The target is UreE from Clostridium, an accessory protein that helps deliver nickel to urease. The sequence used may cover just one domain, and the binder is a nanobody.

Target sequence: MALYKVFVVTADTMAEMGKIAHSLGNRHLPAQFQDGKMLLQYDERIEEILKSAHIEYKLDEVSLEVAFRDIDSDHIH

Starting nanobody: DVQLQASGGGSVQAGGSLRLSCVASQNITDFDSVGWYRQVPGSQRERVALISEFNILYAGSVEGRFTISRDNAKNSIYLQMNNLKPEDSAVYYCRARGDKIYWGQGTQVTVSS

This is the structural model for those sequences.
Amino acid sequence: MALYKVFVVTADTMAEMGKIAHSLGNRHLPAQFQDGKMLLQYDERIEEILKSAHIEYKLDEVSLEVAFRDIDSDHIH
Amino acid sequence: DVQLQASGGGSVQAGGSLRLSCVASQNITDFDSVGWYRQVPGSQRERVALISEFNILYAGSVEGRFTISRDNAKNSIYLQMNNLKPEDSAVYYCRARGDKIYWGQGTQVTVSS
């Protein structure tokens, strides 16, 4: 297993998490879900998106059994 | 168990100010985030303000009028509410996210025109 620097995104309800996941999925951001939390690969551009969207998050380092797919920089705007 | 004790509510005329306080039974730095929610009868609780190590979030309706802060030495979270409006009337709850979500008892804020 490898350690990844990630954003850990939480929400109070499944509906709130669904809205967040749908919004971030439109930006083609790699995400994994564990224990009711969304994990995003760390990237400064992603952090700015989270802040501007008023999304609650923290930074952490986690072990993942499956790696994040590569972020295609041509799709991150 | 985690206890959150909120205070500072009361009645005030529109345009007035109030400061809410919340004291936690443990170090507030042990939580991922702490904040204030409010609820009027018949509605869901809504986030008013939230502070963490990584960001501070405000509801759009209070941005520029309310300020959240914390004092880690006093295990306290504050909400300074300026330029209050009748629509700010609600029960205000202190909230902390740790291993789960913890809620305080609530304090009534009433703003009259």

Numbering is sequential along each chain, with no antibody scheme. The site on UreE comprises loop residues Thr10, Ala11, Asp12, His54, Ile55 and Glu56, helix residue Lys51, and strand residues Tyr57, Lys58 and Leu59. All structures and binding outcomes here come from computation, and none has been measured. Each mutant is made from the running best, initially the starting nanobody, and compared with it.

## Mutant 1

Q: What does D32E+L57N do?

A: Computed binding goes down. In the starting nanobody, CDR1 Asp32 forms a salt bridge with target Lys58, and CDR2 Leu57 rests against target His54 and Glu56. Glutamate keeps the charge but moves it outward, while asparagine makes a hydrophobic contact polar. Either could be responsible, and the mutant has no reliable pose to inspect.

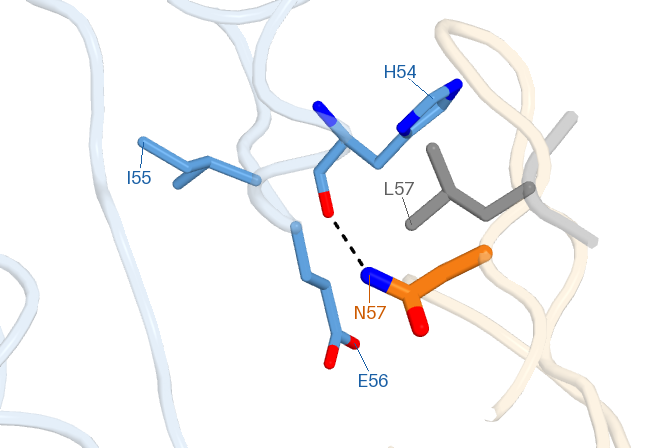
L57N, with the old side chain in gray, the new one in orange, and target His54, Ile55 and Glu56 in blue. These views use one predicted model apiece and draw its polar contacts as dashes; the text follows the consensus of the predictions, so the two can differ.

## Mutant 2

Q: How does N55F+R97S fare?

A: It is a poorer predicted binder, with uncertain placement. Binder Asn55 hydrogen-bonds to the backbone of target Ile55, which a phenyl ring cannot do. CDR3 Arg97 hydrogen-bonds to target Thr10 and the Ala11 backbone, and forms salt bridges with Asp12 and Glu56. A short, neutral serine probably cannot sustain that network.

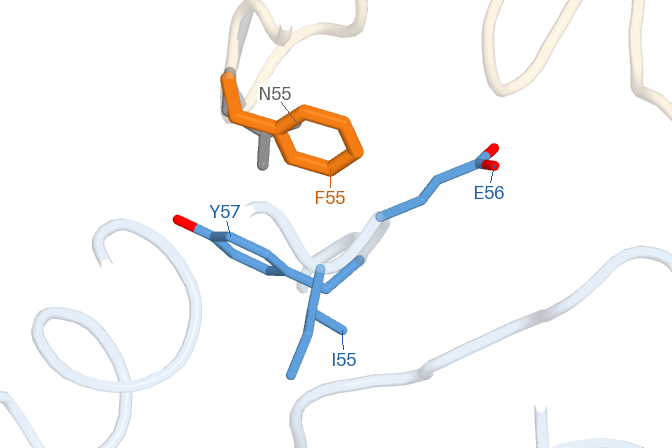
N55F laid onto the earlier pose, beside target Ile55, Glu56 and Tyr57.

## Mutant 3

Q: What happens with L50R+N55Y in CDR2?

A: The modelled interface deteriorates, and no dependable pose emerges. Binder Leu50 lies against target Glu56. Arginine complements that charge in principle but may fit the space poorly, while tyrosine removes the binder's Asn55 amide that bonds to the target backbone.

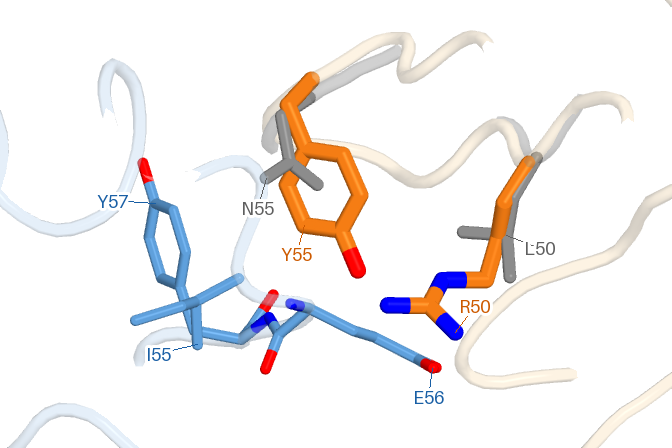
L50R+N55Y overlaid on the earlier pose, near target Ile55, Glu56 and Tyr57.

## Mutant 4

Q: What is the effect of F54L+N55F?

A: The pair is predicted to weaken binding. CDR2 Phe54 covers target Tyr57, Lys58 and Leu59. Leucine offers less surface there, and the neighbouring substitution again removes a hydrogen-bonding amide. Without a trustworthy pose, neither explanation can be singled out.

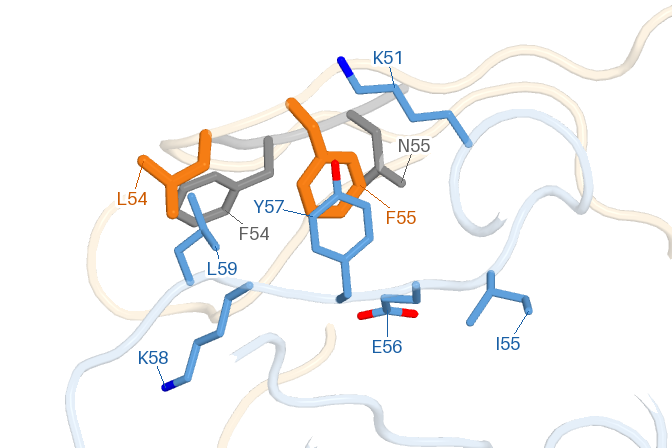
F54L+N55F with target Lys51 and the stretch from Ile55 to Leu59.

## Mutant 5

Q: What does F54V do?

A: The modelled interface improves, and F54V is carried forward. Binder Val54 still touches target Tyr57 and Leu59, gives up Lys58, and gains a hydrogen bond from its own backbone to target Lys51. Binder Arg97 now also lies against target Glu56, while binder Asn55 loses its hold on target Ile55 and Tyr57. The smaller side chain may let the loop settle differently, for a net gain.

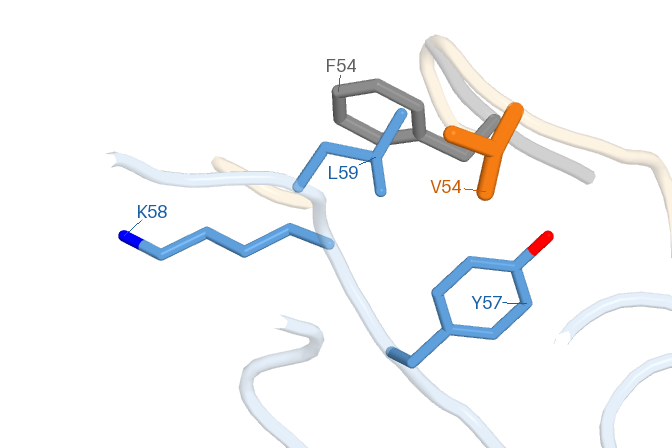
F54V facing target Tyr57, Lys58 and Leu59.

## Mutant 6

Q: How does D32Y+Y58F compare with the running best?

A: The modelled interaction gets weaker, and the pose is unresolved. Tyrosine cannot reproduce the salt bridge from binder Asp32 to target Lys58. Since binder Tyr58 only grazes target His54, the lost charge is the likelier cause, though it is not tested alone.

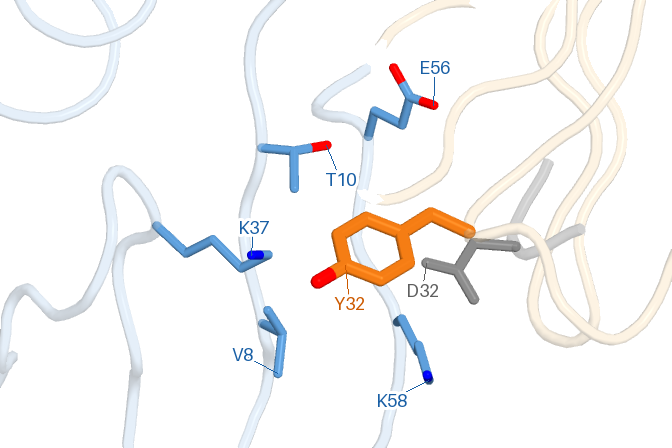
D32Y among target Val8, Thr10, Lys37, Glu56 and Lys58.

## Mutant 7

Q: What follows from R95L in CDR3?

A: Computed binding goes down sharply. Binder Arg95 forms salt bridges with target Asp12 and Glu56, linking the two loops of the site. Leucine is shorter and uncharged, so it probably leaves these carboxylates short of a partner. The nanobody no longer has a convincing placement.

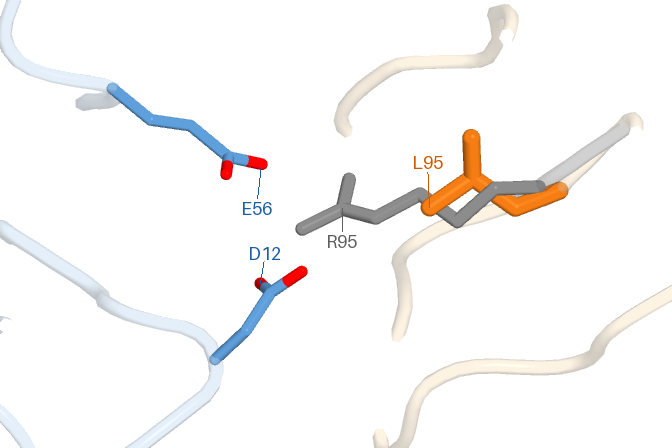
R95L superimposed on the earlier pose, with target Asp12 and Glu56.

## Mutant 8

Q: How does S33G+L50I fare?

A: It is a far poorer predicted binder, lacking a settled pose. Both original residues meet target Glu56, Ser33 through a hydrogen bond and Leu50 through packing. Glycine removes the hydroxyl and isoleucine branches closer to the backbone. So large a cost for modest changes suggests a closely fitted pocket around that glutamate.

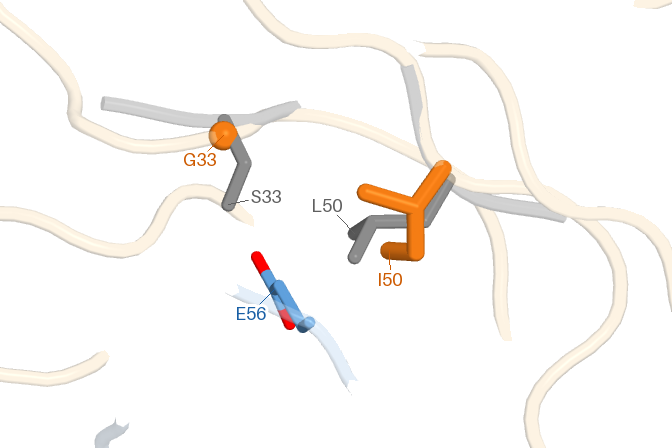
S33G+L50I around target Glu56.

## Mutant 9

Q: What happens with L50W+L57K?

A: The modelled interface deteriorates badly. In the running best, Leu50 contacts target Glu56 and Leu57 contacts target His54. Tryptophan may crowd the first spot, and lysine brings charge to the second. The mutant's geometry is too uncertain to confirm either idea.

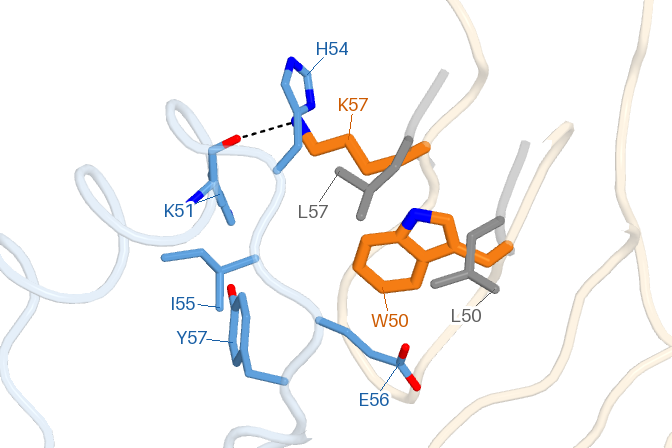
L50W+L57K near target Lys51, His54, Ile55, Glu56 and Tyr57.

## Mutant 10

Q: What does L50R do on its own?

A: It is predicted to weaken binding greatly, and yields no reliable pose. Target Glu56, which binder Leu50 touches, already pairs with binder Arg95 and Arg97. Another arginine may crowd and repel them, so a nearby acid is not reason enough to add positive charge.

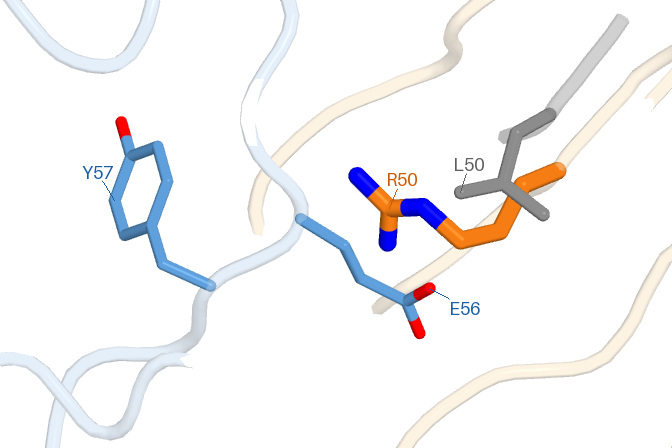
L50R beside target Glu56 and Tyr57.

## Mutant 11

Q: What is the effect of Y58H+R97Y?

A: The modelled interaction gets much weaker, with no clear arrangement of the partners. Binder Tyr58 hardly meets the target, whereas binder Arg97 engages target Thr10, Ala11, Asp12 and Glu56. Replacing that flexible cation with a neutral ring is the more plausible source of the loss.

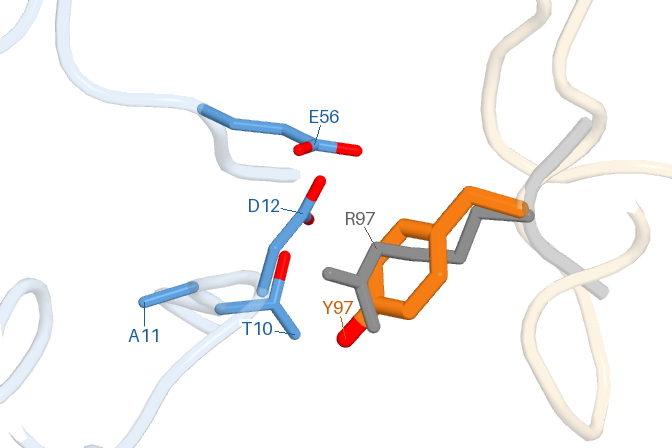
R97Y placed on the earlier pose, with target Thr10, Ala11, Asp12 and Glu56.

## Mutant 12

Q: How does R97H fare?

A: Computed binding goes down steeply, and the pose becomes uncertain. This single substitution isolates the importance of binder Arg97. Histidine can form hydrogen bonds, but it is shorter and mostly neutral, so it probably cannot bridge target Asp12 and Glu56.

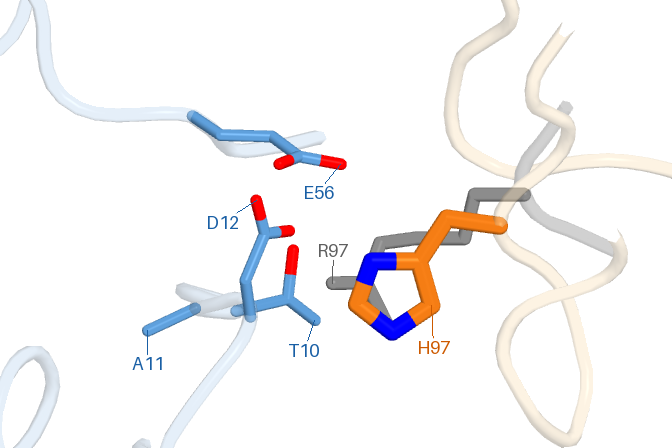
R97H facing target Thr10, Ala11, Asp12 and Glu56.

## Mutant 13

Q: What does V54N do?

A: It gives a poorer predicted binder. Binder Asn54 touches target Leu59 and hydrogen-bonds to its backbone, but loses valine's contacts with target Tyr57 and Lys51. Binder Asn55 regains its packing on target Tyr57. The new contacts apparently fail to repay the lost ones and the cost of taking an amide out of water.

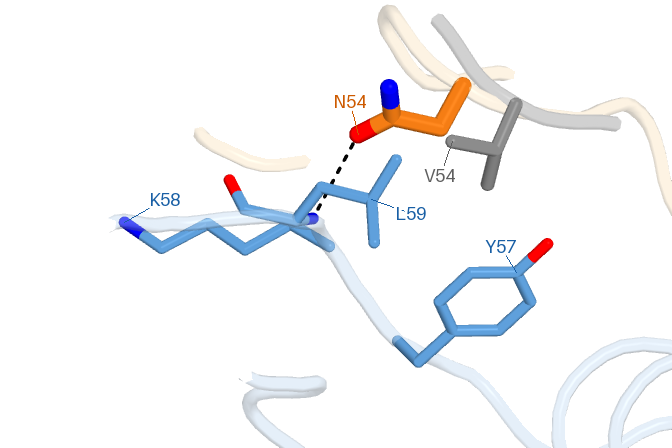
V54N next to target Tyr57, Lys58 and Leu59.

## Mutant 14

Q: What follows from S52G+R97G?

A: The modelled interface deteriorates severely, leaving no credible pose. Binder Ser52 has no lasting target contact, but removing the Arg97 side chain takes away its salt bridges and hydrogen bonds. That probably dominates, although the glycines may also loosen their loops.

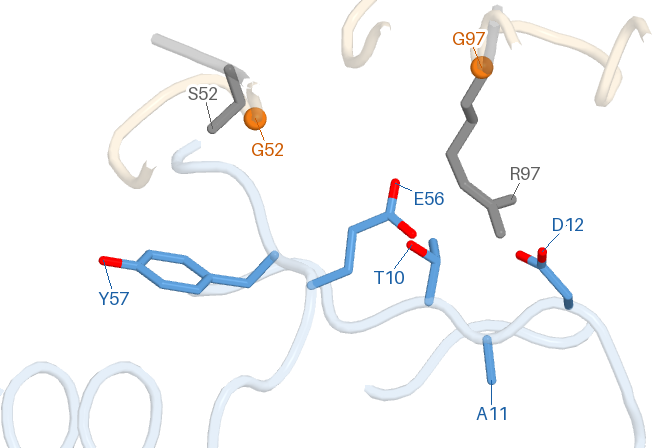
S52G+R97G mapped onto the earlier pose, near target Thr10, Ala11, Asp12, Glu56 and Tyr57.

## Mutant 15

Q: How does R97D compare with the running best?

A: It is a much poorer predicted binder and cannot be placed with confidence. Aspartate puts a short, negative side chain where arginine pairs with target Asp12 and Glu56, probably turning attraction into repulsion.

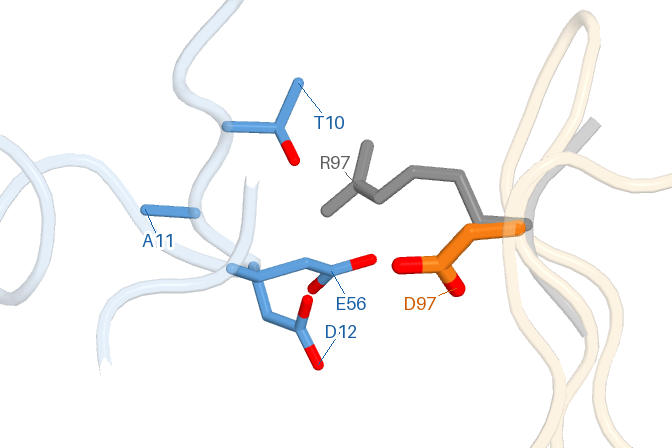
R97D laid over the earlier pose, with target Thr10, Ala11, Asp12 and Glu56.

## Mutant 16

Q: What happens with L57I+Y58V?

A: Computed binding goes up, and both substitutions join F54V in the running best. Binder Ile57 rests on target His54 as leucine does, and binder Val58, like tyrosine, only brushes it. The contacts are essentially unchanged and do not explain the gain.

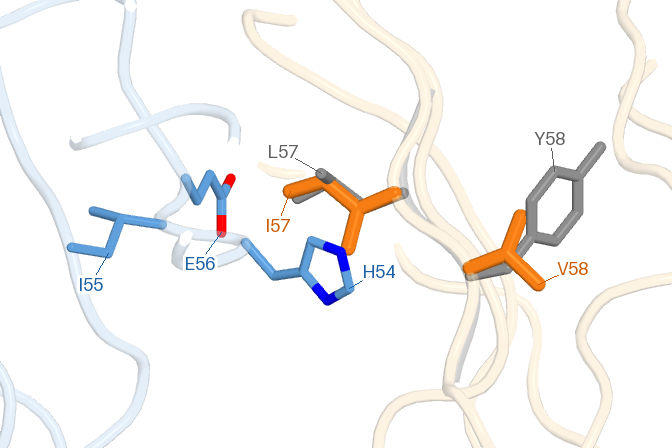
L57I+Y58V alongside target His54, Ile55 and Glu56.

## Mutant 17

Q: What is the effect of S33K+V54W?

A: The modelled interaction gets far weaker, with no dependable pose. Binder Ser33 hydrogen-bonds to target Glu56, and lysine may be too long for that spot despite its charge. Tryptophan adds considerable bulk where binder Val54 meets target Tyr57 and Leu59. This mutant alone cannot separate the two effects.

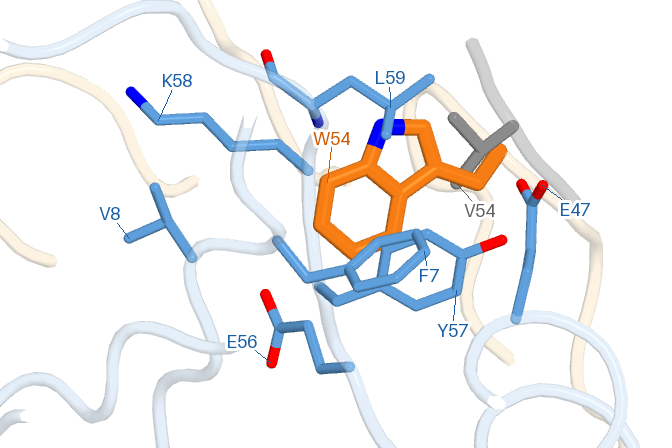
V54W set on the earlier pose, with target Phe7, Val8, Glu47 and Glu56 through Leu59.

## Mutant 18

Q: How does N55Q+I101L fare?

A: The pair is predicted to strengthen binding, and both are kept. Binder Asn55 by now only skims target Lys51 and Tyr57. Gln55, one methylene longer, hydrogen-bonds to the backbones of target Ile55 and Tyr57 and lies against Glu56 and Tyr57. Binder Leu101 retains isoleucine's contact with target Asp12, while binder Arg97 loses its hydrogen bond to target Thr10 and its packing on Glu56. Glutamine's reach is a plausible explanation, but its share is not isolated.

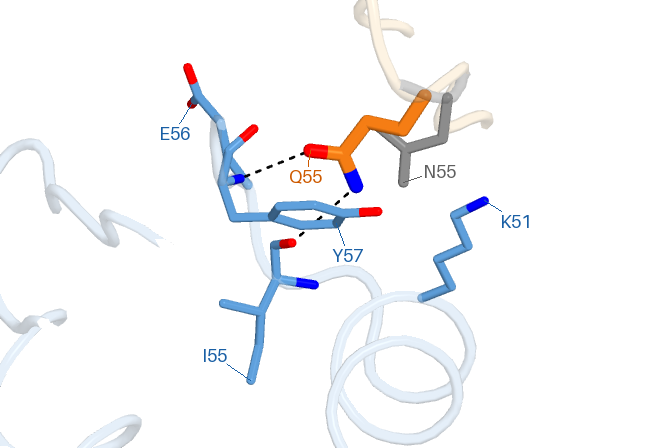
N55Q with target Lys51, Ile55, Glu56 and Tyr57.

## Mutant 19

Q: What does V54W+G98L do?

A: The modelled interface improves, making this the running best. Binder Trp54 keeps valine's contacts with target Tyr57 and Leu59, adds Lys58, and hydrogen-bonds through its own backbone to Tyr57. Binder Arg97 recovers its bond to target Thr10 and its packing on Glu56. Binder Leu98, like the glycine it replaces, makes no steady contact, though it could shape CDR3. Since tryptophan is accommodated here, S33K becomes the likelier cause of the loss in mutant 17, although the backgrounds differ.

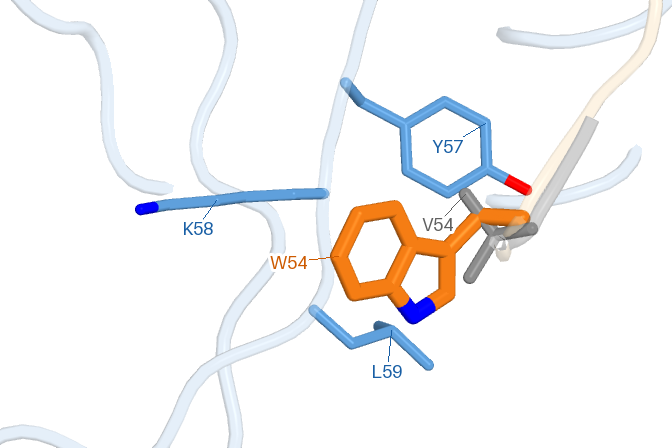
V54W against target Tyr57, Lys58 and Leu59.

## The resulting design

Mutant 19 is the best overall, carrying F54W+N55Q+L57I+Y58V+G98L+I101L relative to the start. It is a far better predicted binder than the starting nanobody, and its interface is modelled with moderate confidence.

Final sequence: DVQLQASGGGSVQAGGSLRLSCVASQNITDFDSVGWYRQVPGSQRERVALISEWQIIVAGSVEGRFTISRDNAKNSIYLQMNNLKPEDSAVYYCRARLDKLYWGQGTQVTVSS

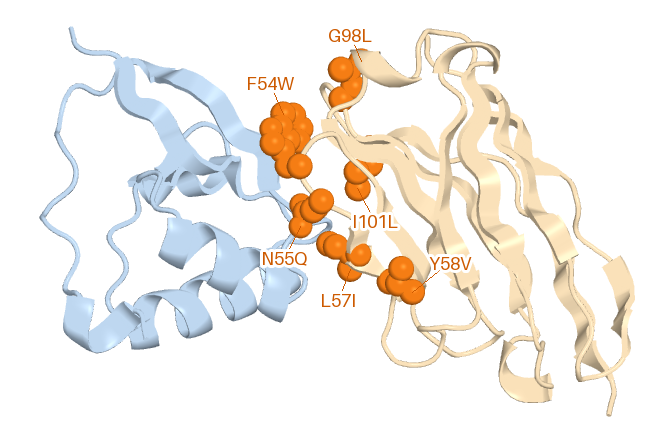
The whole final complex, with the target in pale blue, the binder in pale orange, and side chains that differ from the start as orange spheres.

## What this target wants

The predictions favor long, positive side chains at binder positions 95 and 97, where arginines pair with target Asp12 and Glu56. Around them, the binder's small Ser33 and aliphatic Leu50 meet Glu56, while its Tyr37 and Leu101 meet Asp12. Binder Asp32 supplies a counter-charge for target Lys58, and framework Arg47 bonds to the backbone of target His54, although neither Tyr37 nor Arg47 is varied.

Every predicted gain includes a CDR2 substitution. Binder position 54 does best with a hydrophobic residue over target Tyr57 and Leu59, though size alone is no guide, since valine and tryptophan both appear in gains. The favored binder also has Gln55 reaching the target backbone, Ile57 on target His54, and Val58 beside it, each supported only by paired substitutions.

The predictions argue against replacing either CDR3 arginine or adding one at binder position 50. Less directly, they also disfavor changing Ser33 or Asp32, reshaping Leu50, and putting an aromatic ring at binder position 55.